# Design review of a minibinder against aspartate kinase

The starting design is an 81-residue minibinder that sits on its target through an extended loop and its first helix. The target is an aspartate kinase from Bacteria candidate phyla, and the sequence shown may be a single domain of it.

Target sequence: MGDLIDKIEQNTKIAKVTLHSVVDRQGIAAEIFSALGDHGLNVELISTSSVGRGRSDISFAVLESDLSDVVKLFETIKGNFGAGEIAVNKDRALITIYGTKLATTPGAAGKIFKVLAENGINIDMISASLTVLSIVVEQDRITSAIEAIEKEFPIK

Starting design: GKPLELSVQIDPDPEKLGKRVDMVRKILLKLKEAGVDLEEYEPEYQKMESDYKASLIIKRKDGNKVVVEYDNGEIDVIFLN

A model of the two together, with the target as the first chain:
């Protein structure tokens, strides 16, 4: 346990932008991602949630500094995807957990999520690599989230 | 090069969410075994085997993000950190 996590980084200037009711068809996400890239706009995380009838909500974690430009772009292009309203949730934060042993320790992520749940911390978005776990939480919960993780998994 | 990341669908149950991360890591290992360089991902890689139940949509090799579209219509983005 004490060598599971090598480093934790945080970014407290994150916003979530959600495109509601995007058509579920091949290539839609690639088109949205291409439009963002063409405008020099980075996305930290993306996630989807099915809302039925062949449609999904797509959420994007972006830097607060890019938020206005992302929303303007999405308002311009949402009709191409049959998308409905655009929702914004400000005051998010990104936790980036680095650990070379994350891939070889089954259940490690689940233990991290359990620690967060036991401390009443909601998880908004997740992405994972073999050695990185990226978690979006509410901004005002970031300090308690990191403290809870570090207490359970001390960094050496 | 940055490690390839896959988005994970949220579940309020931490045990189920943890199993989803474990599944994502199995997919990443299968990509690595198939010859994908997870640290310097090549966006022009071929379609993955059907038993991964995903179609990998590759947008650009000089960006840090790759979009993954699964057979069930779910969409994830792979971050090339």
């Amino acid at each position: 346990m004490g060598d599971l996590i090598d480093k934790i980084e945080q970014n407290t200037k994150i916003a979530k932008v959600t495109l509601h009711s995007v058509v579920d068809r091949q290539g839609i996400a690639a088109e949205i991602f291409s439009a963002l890239g063409d405008h020099g706009l980075n996305v930290e995380l993306i996630s989807t949630s099915s809302v039925g009838r062949g449609r999904s909500d797509i959420s994007f974690a972006v830097l607060e500094s890019d938020l206005s430009d992302v929303v303007k772009l999405f308002e311009t292009i949402k009709g191409n995807f049959g998308a409905g309203e655009i929702a914004v949730n400000k005051d998010r934060a990104l936790i980036t957990i680095y650990g070379t042993k994350l891939a070889t320790t089954p259940g490690a992520a689940g233990k991290i999520f359990k620690v967060l749940a036991e401390n009443g911390i909601n998880i908004d978005m997740i992405s994972a690599s073999l050695t990185v776990l990226s978690i979006v939480v509410e901004q005002d919960r970031i300090t308690s989230a990191i403290e809870a993780i570090e207490k359970e998994f001390p960094i050496k | 090069g940055k490690p390839l990341e896959l988005s994970v669908q949220i579940d309020p149950d931490p045990e189920k969410l943890g199993k989803r991360v474990d599944m994502v890591r199995k997919i990443l290992l299968k990509l690595k075994e198939a010859g994908v360089d997870l640290e310097e991902y090549e966006p022009e890689y071929q379609k993955m085997e059907s038993d991964y139940k995903a179609s990998l949509i590759i947008k650009r090799k000089d960006g840090n993000k790759v979009v993954v579209e699964y057979d069930n219509g779910e969409i994830d983005v792979i971050f090339l950190n």

The binder's loop pairs with a target strand through backbone hydrogen bonds, Leu6 to target Ala128 and Val8 to target Ile126. Binder Glu5 hydrogen-bonds to target Ser127 and Ser134, binder Gln9 bonds to the backbone of target Thr48, and binder Ile10 lies across target Asp124 to Ile126. In the helix, Pro14, Leu17 and Val21 gather around target Phe113. Farther along the binder, Arg25, Leu28, Leu29 and Leu38 meet target Leu130.

Every gain, loss or lack of effect described here, like every structure, is a computed estimate rather than a measurement. Each step mutates the best binder so far, called the template.

Step 1. P14A with E74L gives a large predicted loss against the starting design, which remains the template. Binder Pro14 rests against target Phe113 and Lys114, while binder Glu74 has no consistent contact. The variant cannot be placed reliably, so its contacts are unknown. Losing the proline ring at the interface is a plausible cause, but the two mutations are not separated.

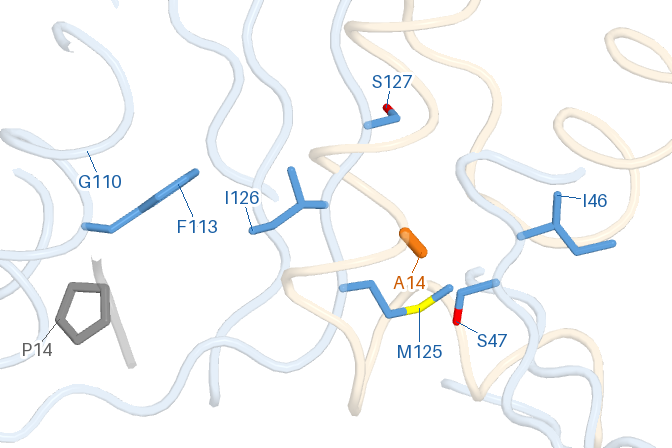
P14A, overlaid on the earlier pose near target Gly110, Phe113 and Ile126, with the old side chain gray, the new one orange and target residues blue. Only one of the repeated predictions is pictured each time, with dashes for its possible hydrogen bonds; the text goes by what most predictions agree on, which may be fewer bonds.

Step 2. N64M and E74R leave the prediction essentially unchanged. Both positions lie on binder strands and make no lasting contact with the target before or after, which probably explains why even a charge reversal passes unnoticed. Neither mutation is kept.

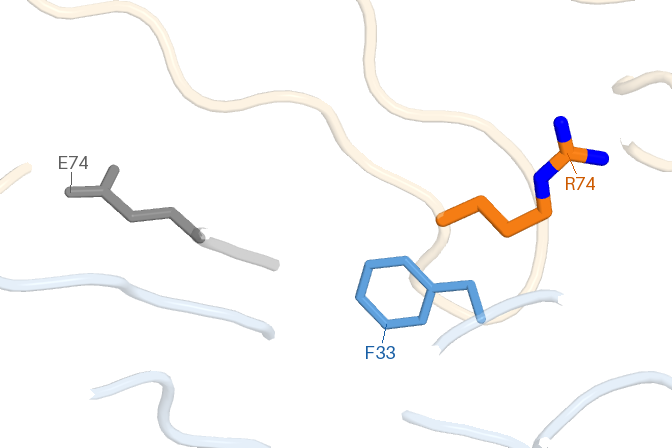
E74R and target Phe33, with the old binder overlaid on the new pose.

Step 3. R25W is predicted to strengthen binding greatly. In the binder's helix, Arg25 lies against target Leu102 and Leu130 and hydrogen-bonds to the backbone of target Ser129. In a shifted pose, tryptophan keeps a bond to that backbone and covers target Leu102, Ala103, Ala109 and Ala128. A broad aromatic ring appears to suit this nonpolar patch better than a flexible, charged chain. This variant becomes the template.

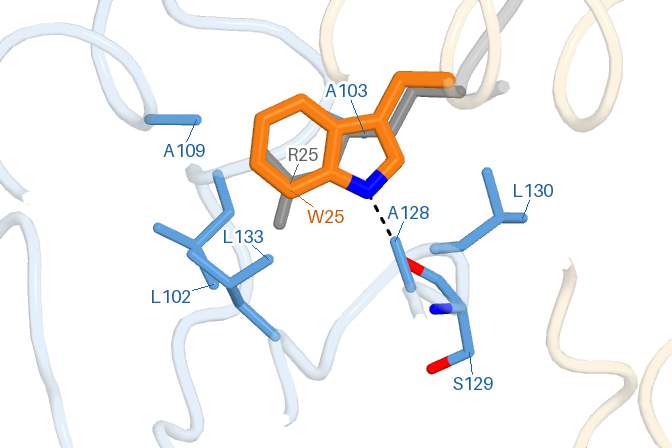
R25W among target Leu102, Ala103, Ala109, Ala128 and Ser129.

Step 4. With S7D and P14G, the design comes out far behind in the prediction and is dropped. The binder adopts a different pose: its residue 7 leaves target Ser47 and only grazes target Asn122, and Gly14 brushes target Phe113 and Ala117 in place of proline's firm contacts. Glycine may cost both packing and rigidity, although the added charge could contribute.

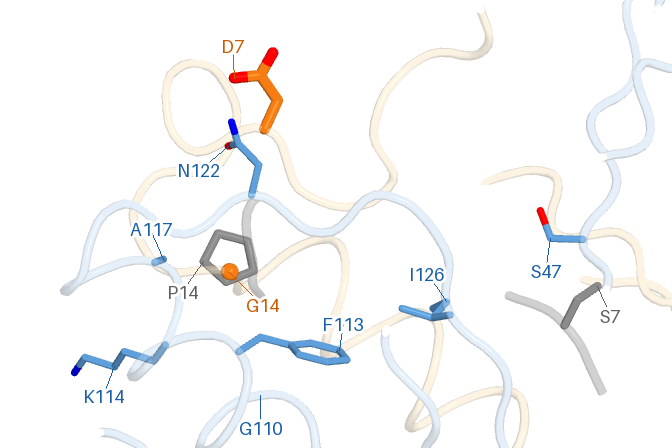
P14G and S7D with target Ser47, Phe113, Lys114, Ala117 and Asn122.

Step 5. L56N with G73P is level with the template by the score and is not adopted. Neither position engages the target in either form. The pose moves and contacts appear elsewhere, with binder Ser7, Asp76 and Ile78 reaching target Ser127, Thr48 and Ile46, respectively, but these bring no net predicted benefit.

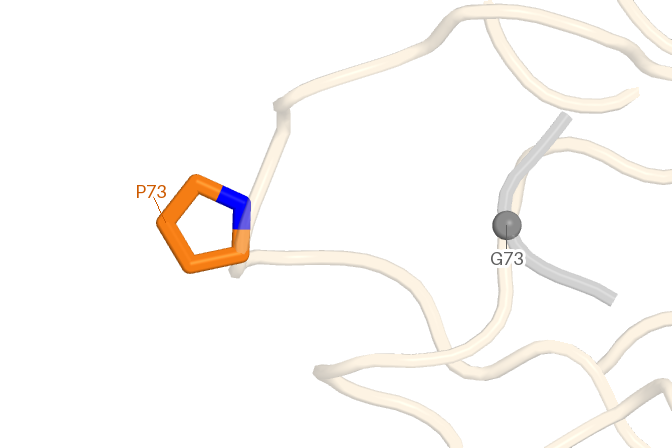
G73P, with the old binder overlaid on the new pose and no target residue near enough to draw.

Step 6. Q9E together with the reversion W25R is predicted to destabilize the complex. Binder residue 9 loses its faint contact with target Ser49. Binder Arg25 hydrogen-bonds to the target backbone at Ser129, Leu130 and Val132, but gives up the alanines that tryptophan covers. This suggests that nonpolar coverage matters more here than extra hydrogen bonds, though Q9E may share the cost. The template keeps Trp25.

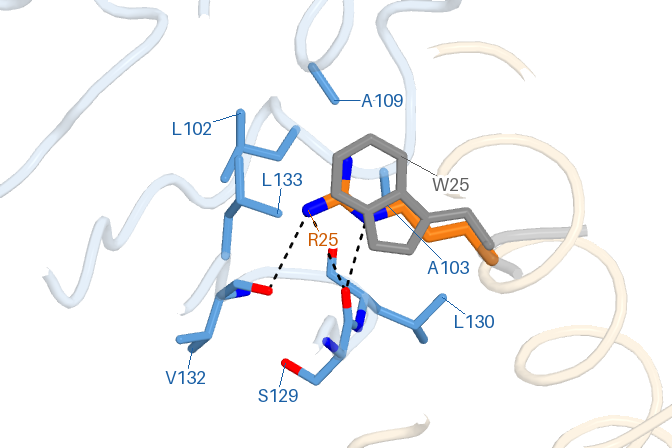
W25R with target Leu102, Ala103, Ala109, Ser129, Leu130 and Val132.

Step 7. A large predicted loss follows from L4R and E69D, so the template stands. Binder Leu4 lightly touches target Ala128 and Ser129, whereas arginine lies on target Phe33, and shortening binder Glu69 removes its contact with target Gln26. As the pose shifts, binder Glu5, Ser7 and Val21 lose packing on target Ala128, Ser47 and Leu133, respectively. This wider loosening may explain the result, but this step alone cannot assign it to either mutation.

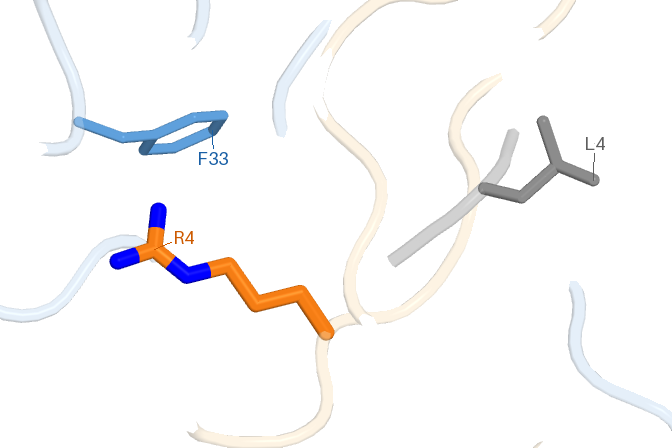
L4R beside target Phe33, with the old binder overlaid on the new pose.

Step 8. G18V is predicted to weaken binding and is discarded. Binder Gly18 sits in the helix, just within reach of target Ala109, Gly110 and Phe113. Valine presses on the latter two, but binder Pro14 comes away from target Phe113 and Lys114, and binder Val21 from target Leu133. The added bulk seems to prop the helix off its seat.

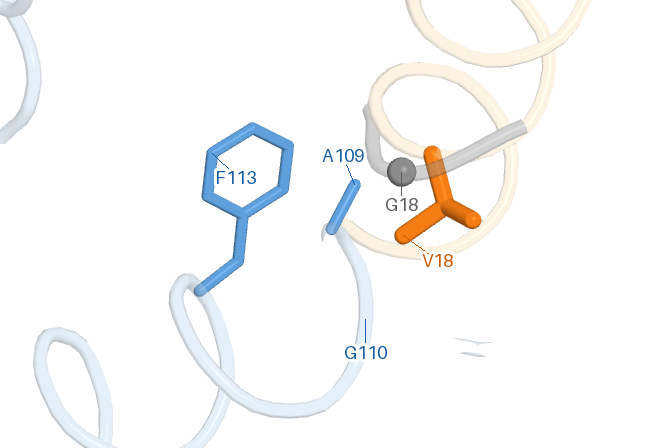
G18V facing target Ala109, Gly110 and Phe113.

Step 9. E5R and I75V make no appreciable difference to the prediction, and the template is unchanged. Binder residue 5 trades a hydrogen bond to target Ser127 for one to the backbone of target Glu44, while staying against target Ala128 and Ser129. One bond may compensate for the other. Binder residue 75 stays out of the interface.

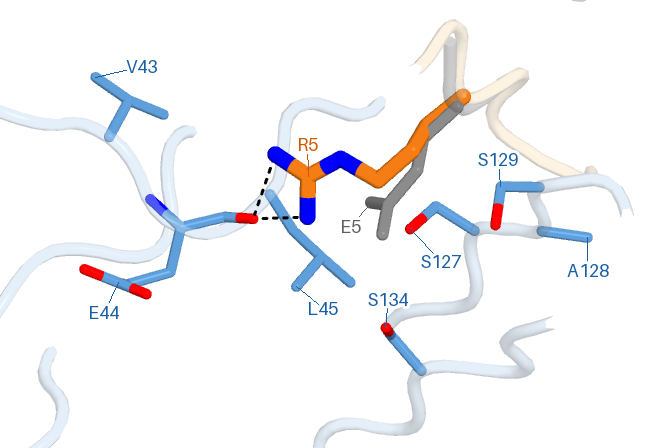
E5R with target Glu44, Ser127, Ala128 and Ser129.

Step 10. Q9P with E69D produces a large predicted gain, and both join Trp25 in the template. The local contacts explain little: binder residue 9 moves from grazing target Ser49 to grazing target Thr48, and binder residue 69 leaves target Gln26. In the shifted pose, however, binder Glu5, Ile10 and Leu29 gain packing on target Ser127, Ile123 and Ala103, respectively. Proline may hold the loop in a favorable shape, but its effect is not isolated. E69D also appears in step 7, which points to L4R as the likelier problem there.

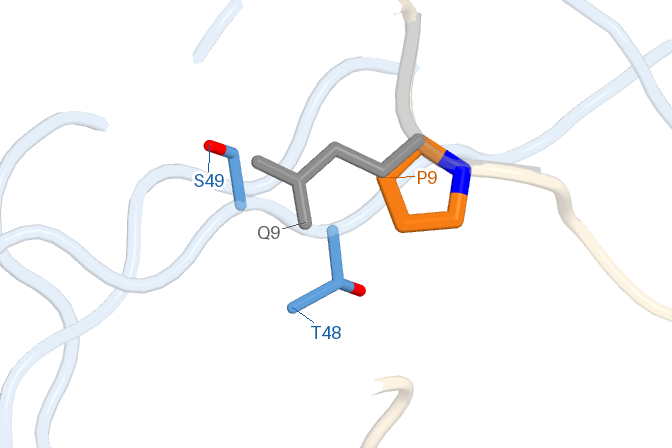
Q9P beside target Thr48 and Ser49.

Step 11. L6I with E44Q is far inferior to the new template by the score and is rejected. Binder residue 6 keeps its backbone bond to target Ala128. Binder Glu44 has a backbone bond to target Gly27, which glutamine loses, merely skimming target Ile46. Binder Tyr45 and Ile57 also leave target Gln26. Disruption of this second patch may matter despite new contacts nearby, as may a β-branched side chain in the loop.

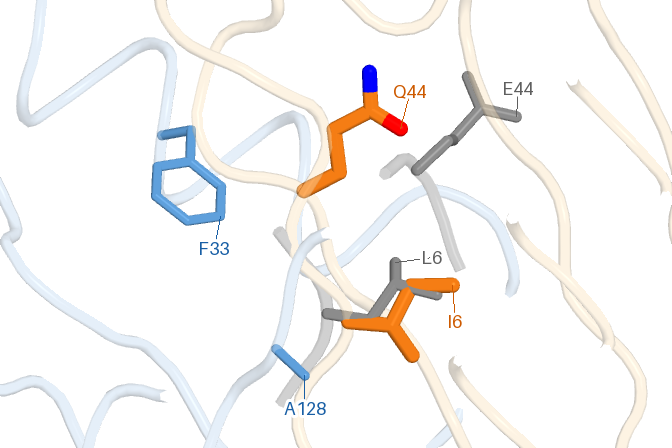
E44Q and L6I with target Phe33 and Ala128, the old binder overlaid on the new pose.

Step 12. L6Y and V8L are predicted to destabilize the complex severely, and neither is kept. Both backbone bonds to the target strand survive, and binder Leu8 even adds packing on target Ser127 and a hydrogen bond to target Ser47. Binder Trp25 loses touch with target Ala128. Crowding by the larger side chains is possible, but the contacts do not account for so large a loss.

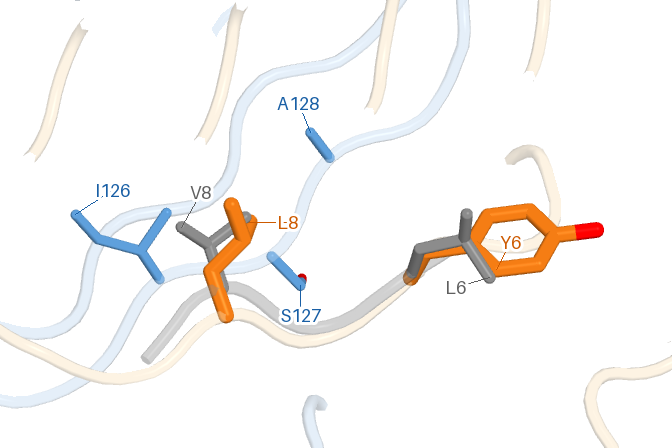
V8L and L6Y along target Ile126, Ser127 and Ala128.

Step 13. E5T is neutral in the prediction, so the template retains Glu5. Threonine touches only target Ala128, giving up the hydrogen bonds to target Ser127 and Ser134, which therefore seem dispensable. Binder Trp25 again loses target Ala128, making that lost contact a poor explanation for step 12.

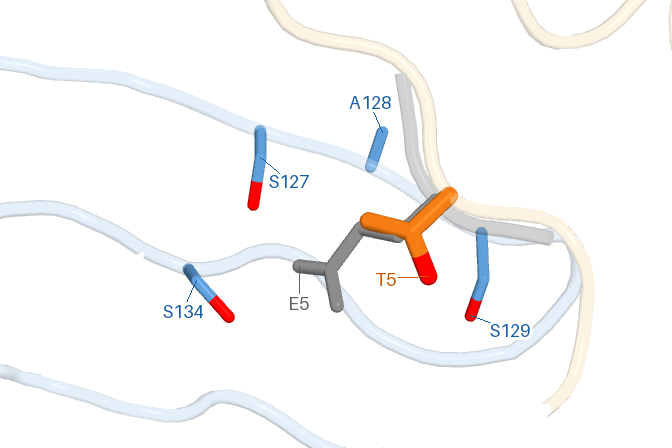
E5T with target Ser127, Ala128, Ser129 and Ser134.

Step 14. S7K comes out behind in the prediction and is set aside. The small binder Ser7 fits against target Ser47, while lysine reaches target Glu44 and Leu45 and forms a salt bridge with the glutamate. Meanwhile binder Glu5 leaves target Ser129, the binder's own Glu44 loses its bond to target Gly27, and binder Tyr45 leaves target Gln26. The new charge pair apparently does not repay these losses.

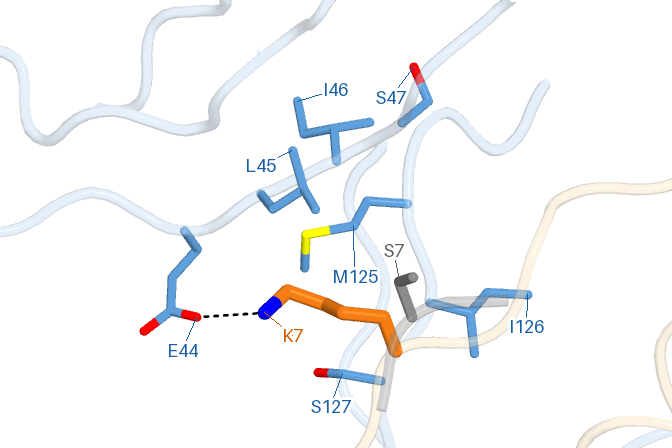
S7K near target Glu44, Leu45 and Ser47.

Step 15. L6S with V21M is predicted to weaken binding sharply, leaving the template as it is. Binder Ser6 preserves the backbone bond to target Ala128. Binder Met21 keeps valine's contacts with target Ala109 and Leu133 but exchanges target Phe113 for Ala128. The loop also loosens, with binder Glu5 losing its bond to target Ser134 and binder Ile10 leaving target Ile123. Either a poorer helix fit or the removal of leucine could be responsible.

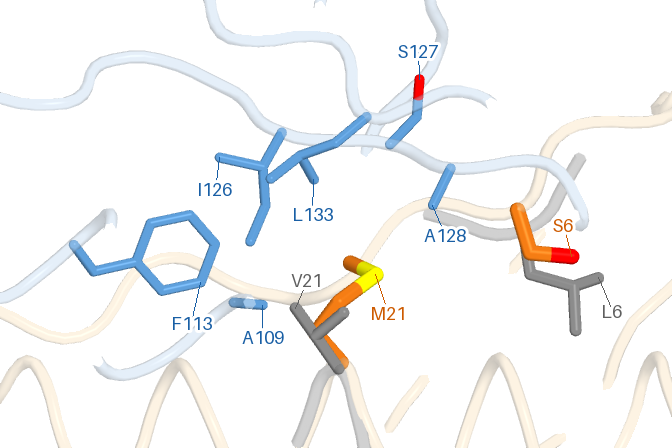
V21M and L6S with target Ala109, Phe113, Ala128 and Leu133.

Step 16. Y45T brings neither a predicted gain nor a loss, and it is not carried forward. Like tyrosine, threonine on this binder strand contacts target Gln26, so the ring seems unnecessary. It adds a hydrogen bond to the backbone of target Gly27 as binder Glu44 loses its own, possibly an even exchange.

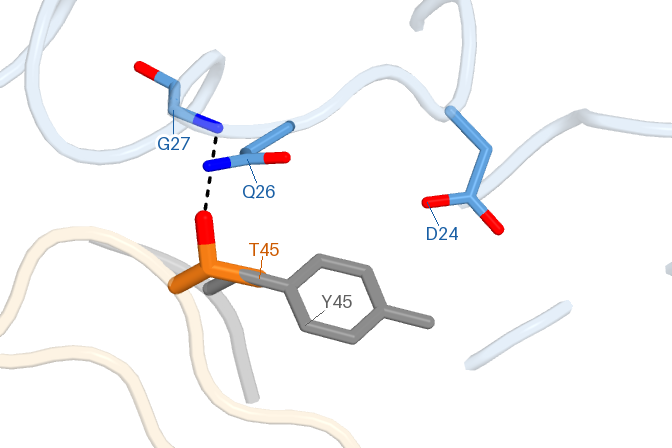
Y45T beside target Asp24, Gln26 and Gly27.

Step 17. L4I and P9V come out about even with the template, which stays in place. Before and after, binder residue 4 only skims target Ala128 and Ser129, and binder residue 9 target Thr48. Binder Ile10 loses target Ile123 without evident cost. Proline is thus not uniquely suited to position 9, perhaps because valine also favors an extended backbone.

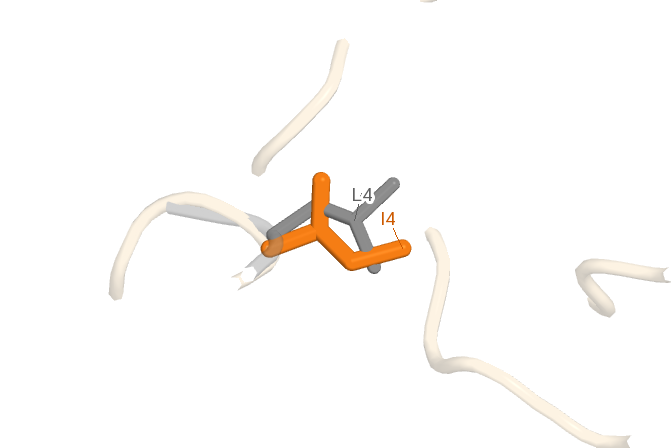
L4I, with no target residue close enough to be shown.

Step 18. V8I with L28R incurs a large predicted loss and is rejected. Binder Ile8 still touches target Ile126 but lacks valine's backbone bond to it. Binder Arg28 keeps leucine's contacts with target Ser129 and Leu130 and adds a bond to the backbone of target Ala128. Binder Glu5 loses its packing along target Ser127 to Ser129. The loop appears to peel from the strand, and either mutation could be the trigger.

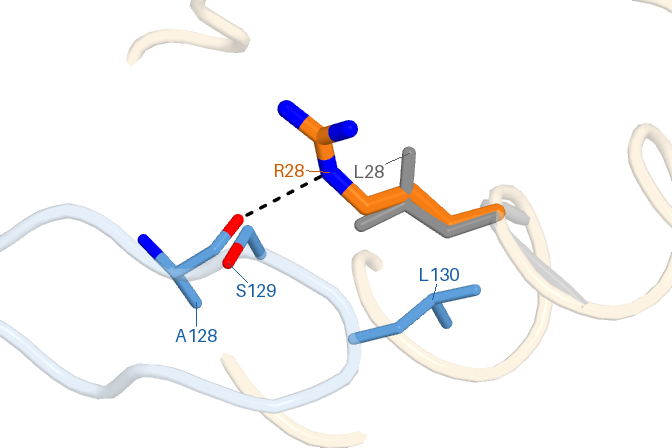
L28R with target Ala128, Ser129 and Leu130.

Step 19. E5K with V21S is inferior by the score, and the template holds. Binder Lys5 makes only glancing contacts in place of the bonds to target Ser127 and Ser134. Binder Ser21 hardly reaches target Ala109 and Phe113 and no longer meets target Leu133. Since position 5 tolerates arginine and threonine, the loss of valine's nonpolar packing is the likelier cause, though it is not tested alone.

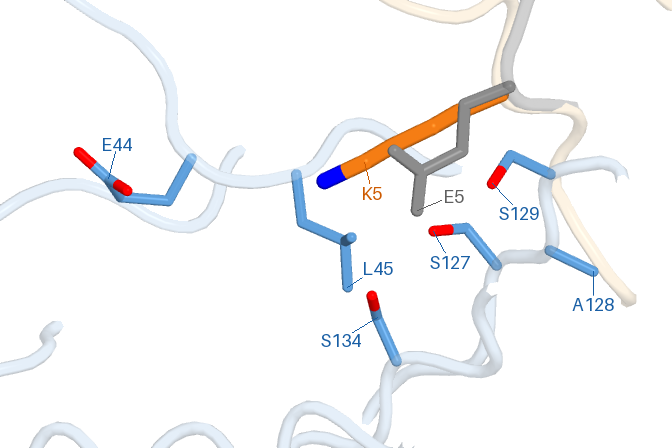
E5K with target Glu44, Leu45, Ser127, Ser129 and Ser134.

The best design is the template from step 10, carrying R25W, Q9P and E69D. It comes out far ahead of the starting design in the prediction, and its interface is modelled with confidence.

Final design: GKPLELSVPIDPDPEKLGKRVDMVWKILLKLKEAGVDLEEYEPEYQKMESDYKASLIIKRKDGNKVVVDYDNGEIDVIFLN

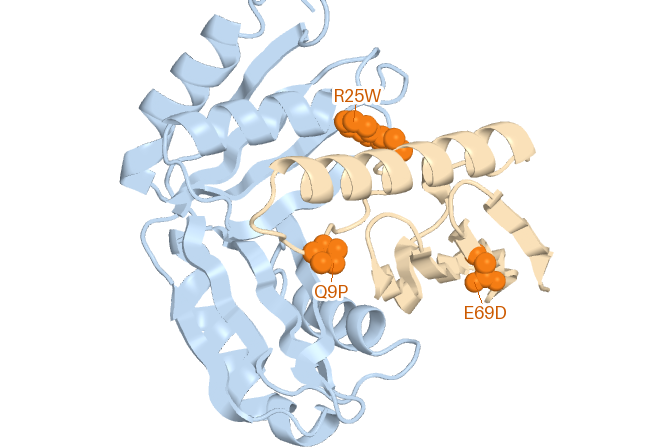
The whole final complex, with the target pale blue, the binder pale orange and the side chains changed by Q9P, R25W and E69D as orange spheres.

The predictions favor a binder that pairs a loop with the target strand at Ile126 to Ala128 and lays a nonpolar helix face beside it. The clearest preference is tryptophan at binder position 25, covering target Leu102 and the nearby alanines while bonding to the backbone of target Ser129. The favored helix also keeps Pro14, Leu17 and Val21 around target Phe113, glycine at position 18 where room seems limited, and Leu28 and Leu29 against target Leu130.

In the binder's loop, the predictions favor Leu6 and Val8 for the backbone pairing, a small serine at position 7, and proline or valine at position 9, with Ile10 lying along the strand. Binder position 5 is permissive, accepting glutamate, threonine or arginine, and position 45 accepts tyrosine or threonine against target Gln26.

Valine at binder position 18 and lysine at position 7 are best avoided, as each is a predicted loss on its own. Arginine at binder position 4 or 28 and replacements of binder Leu6, Val8, Pro14, Val21 or Glu44 also fare poorly, although that evidence comes only from paired mutations. A new hydrogen bond or salt bridge brings little predicted benefit when it unseats the loop or the helix.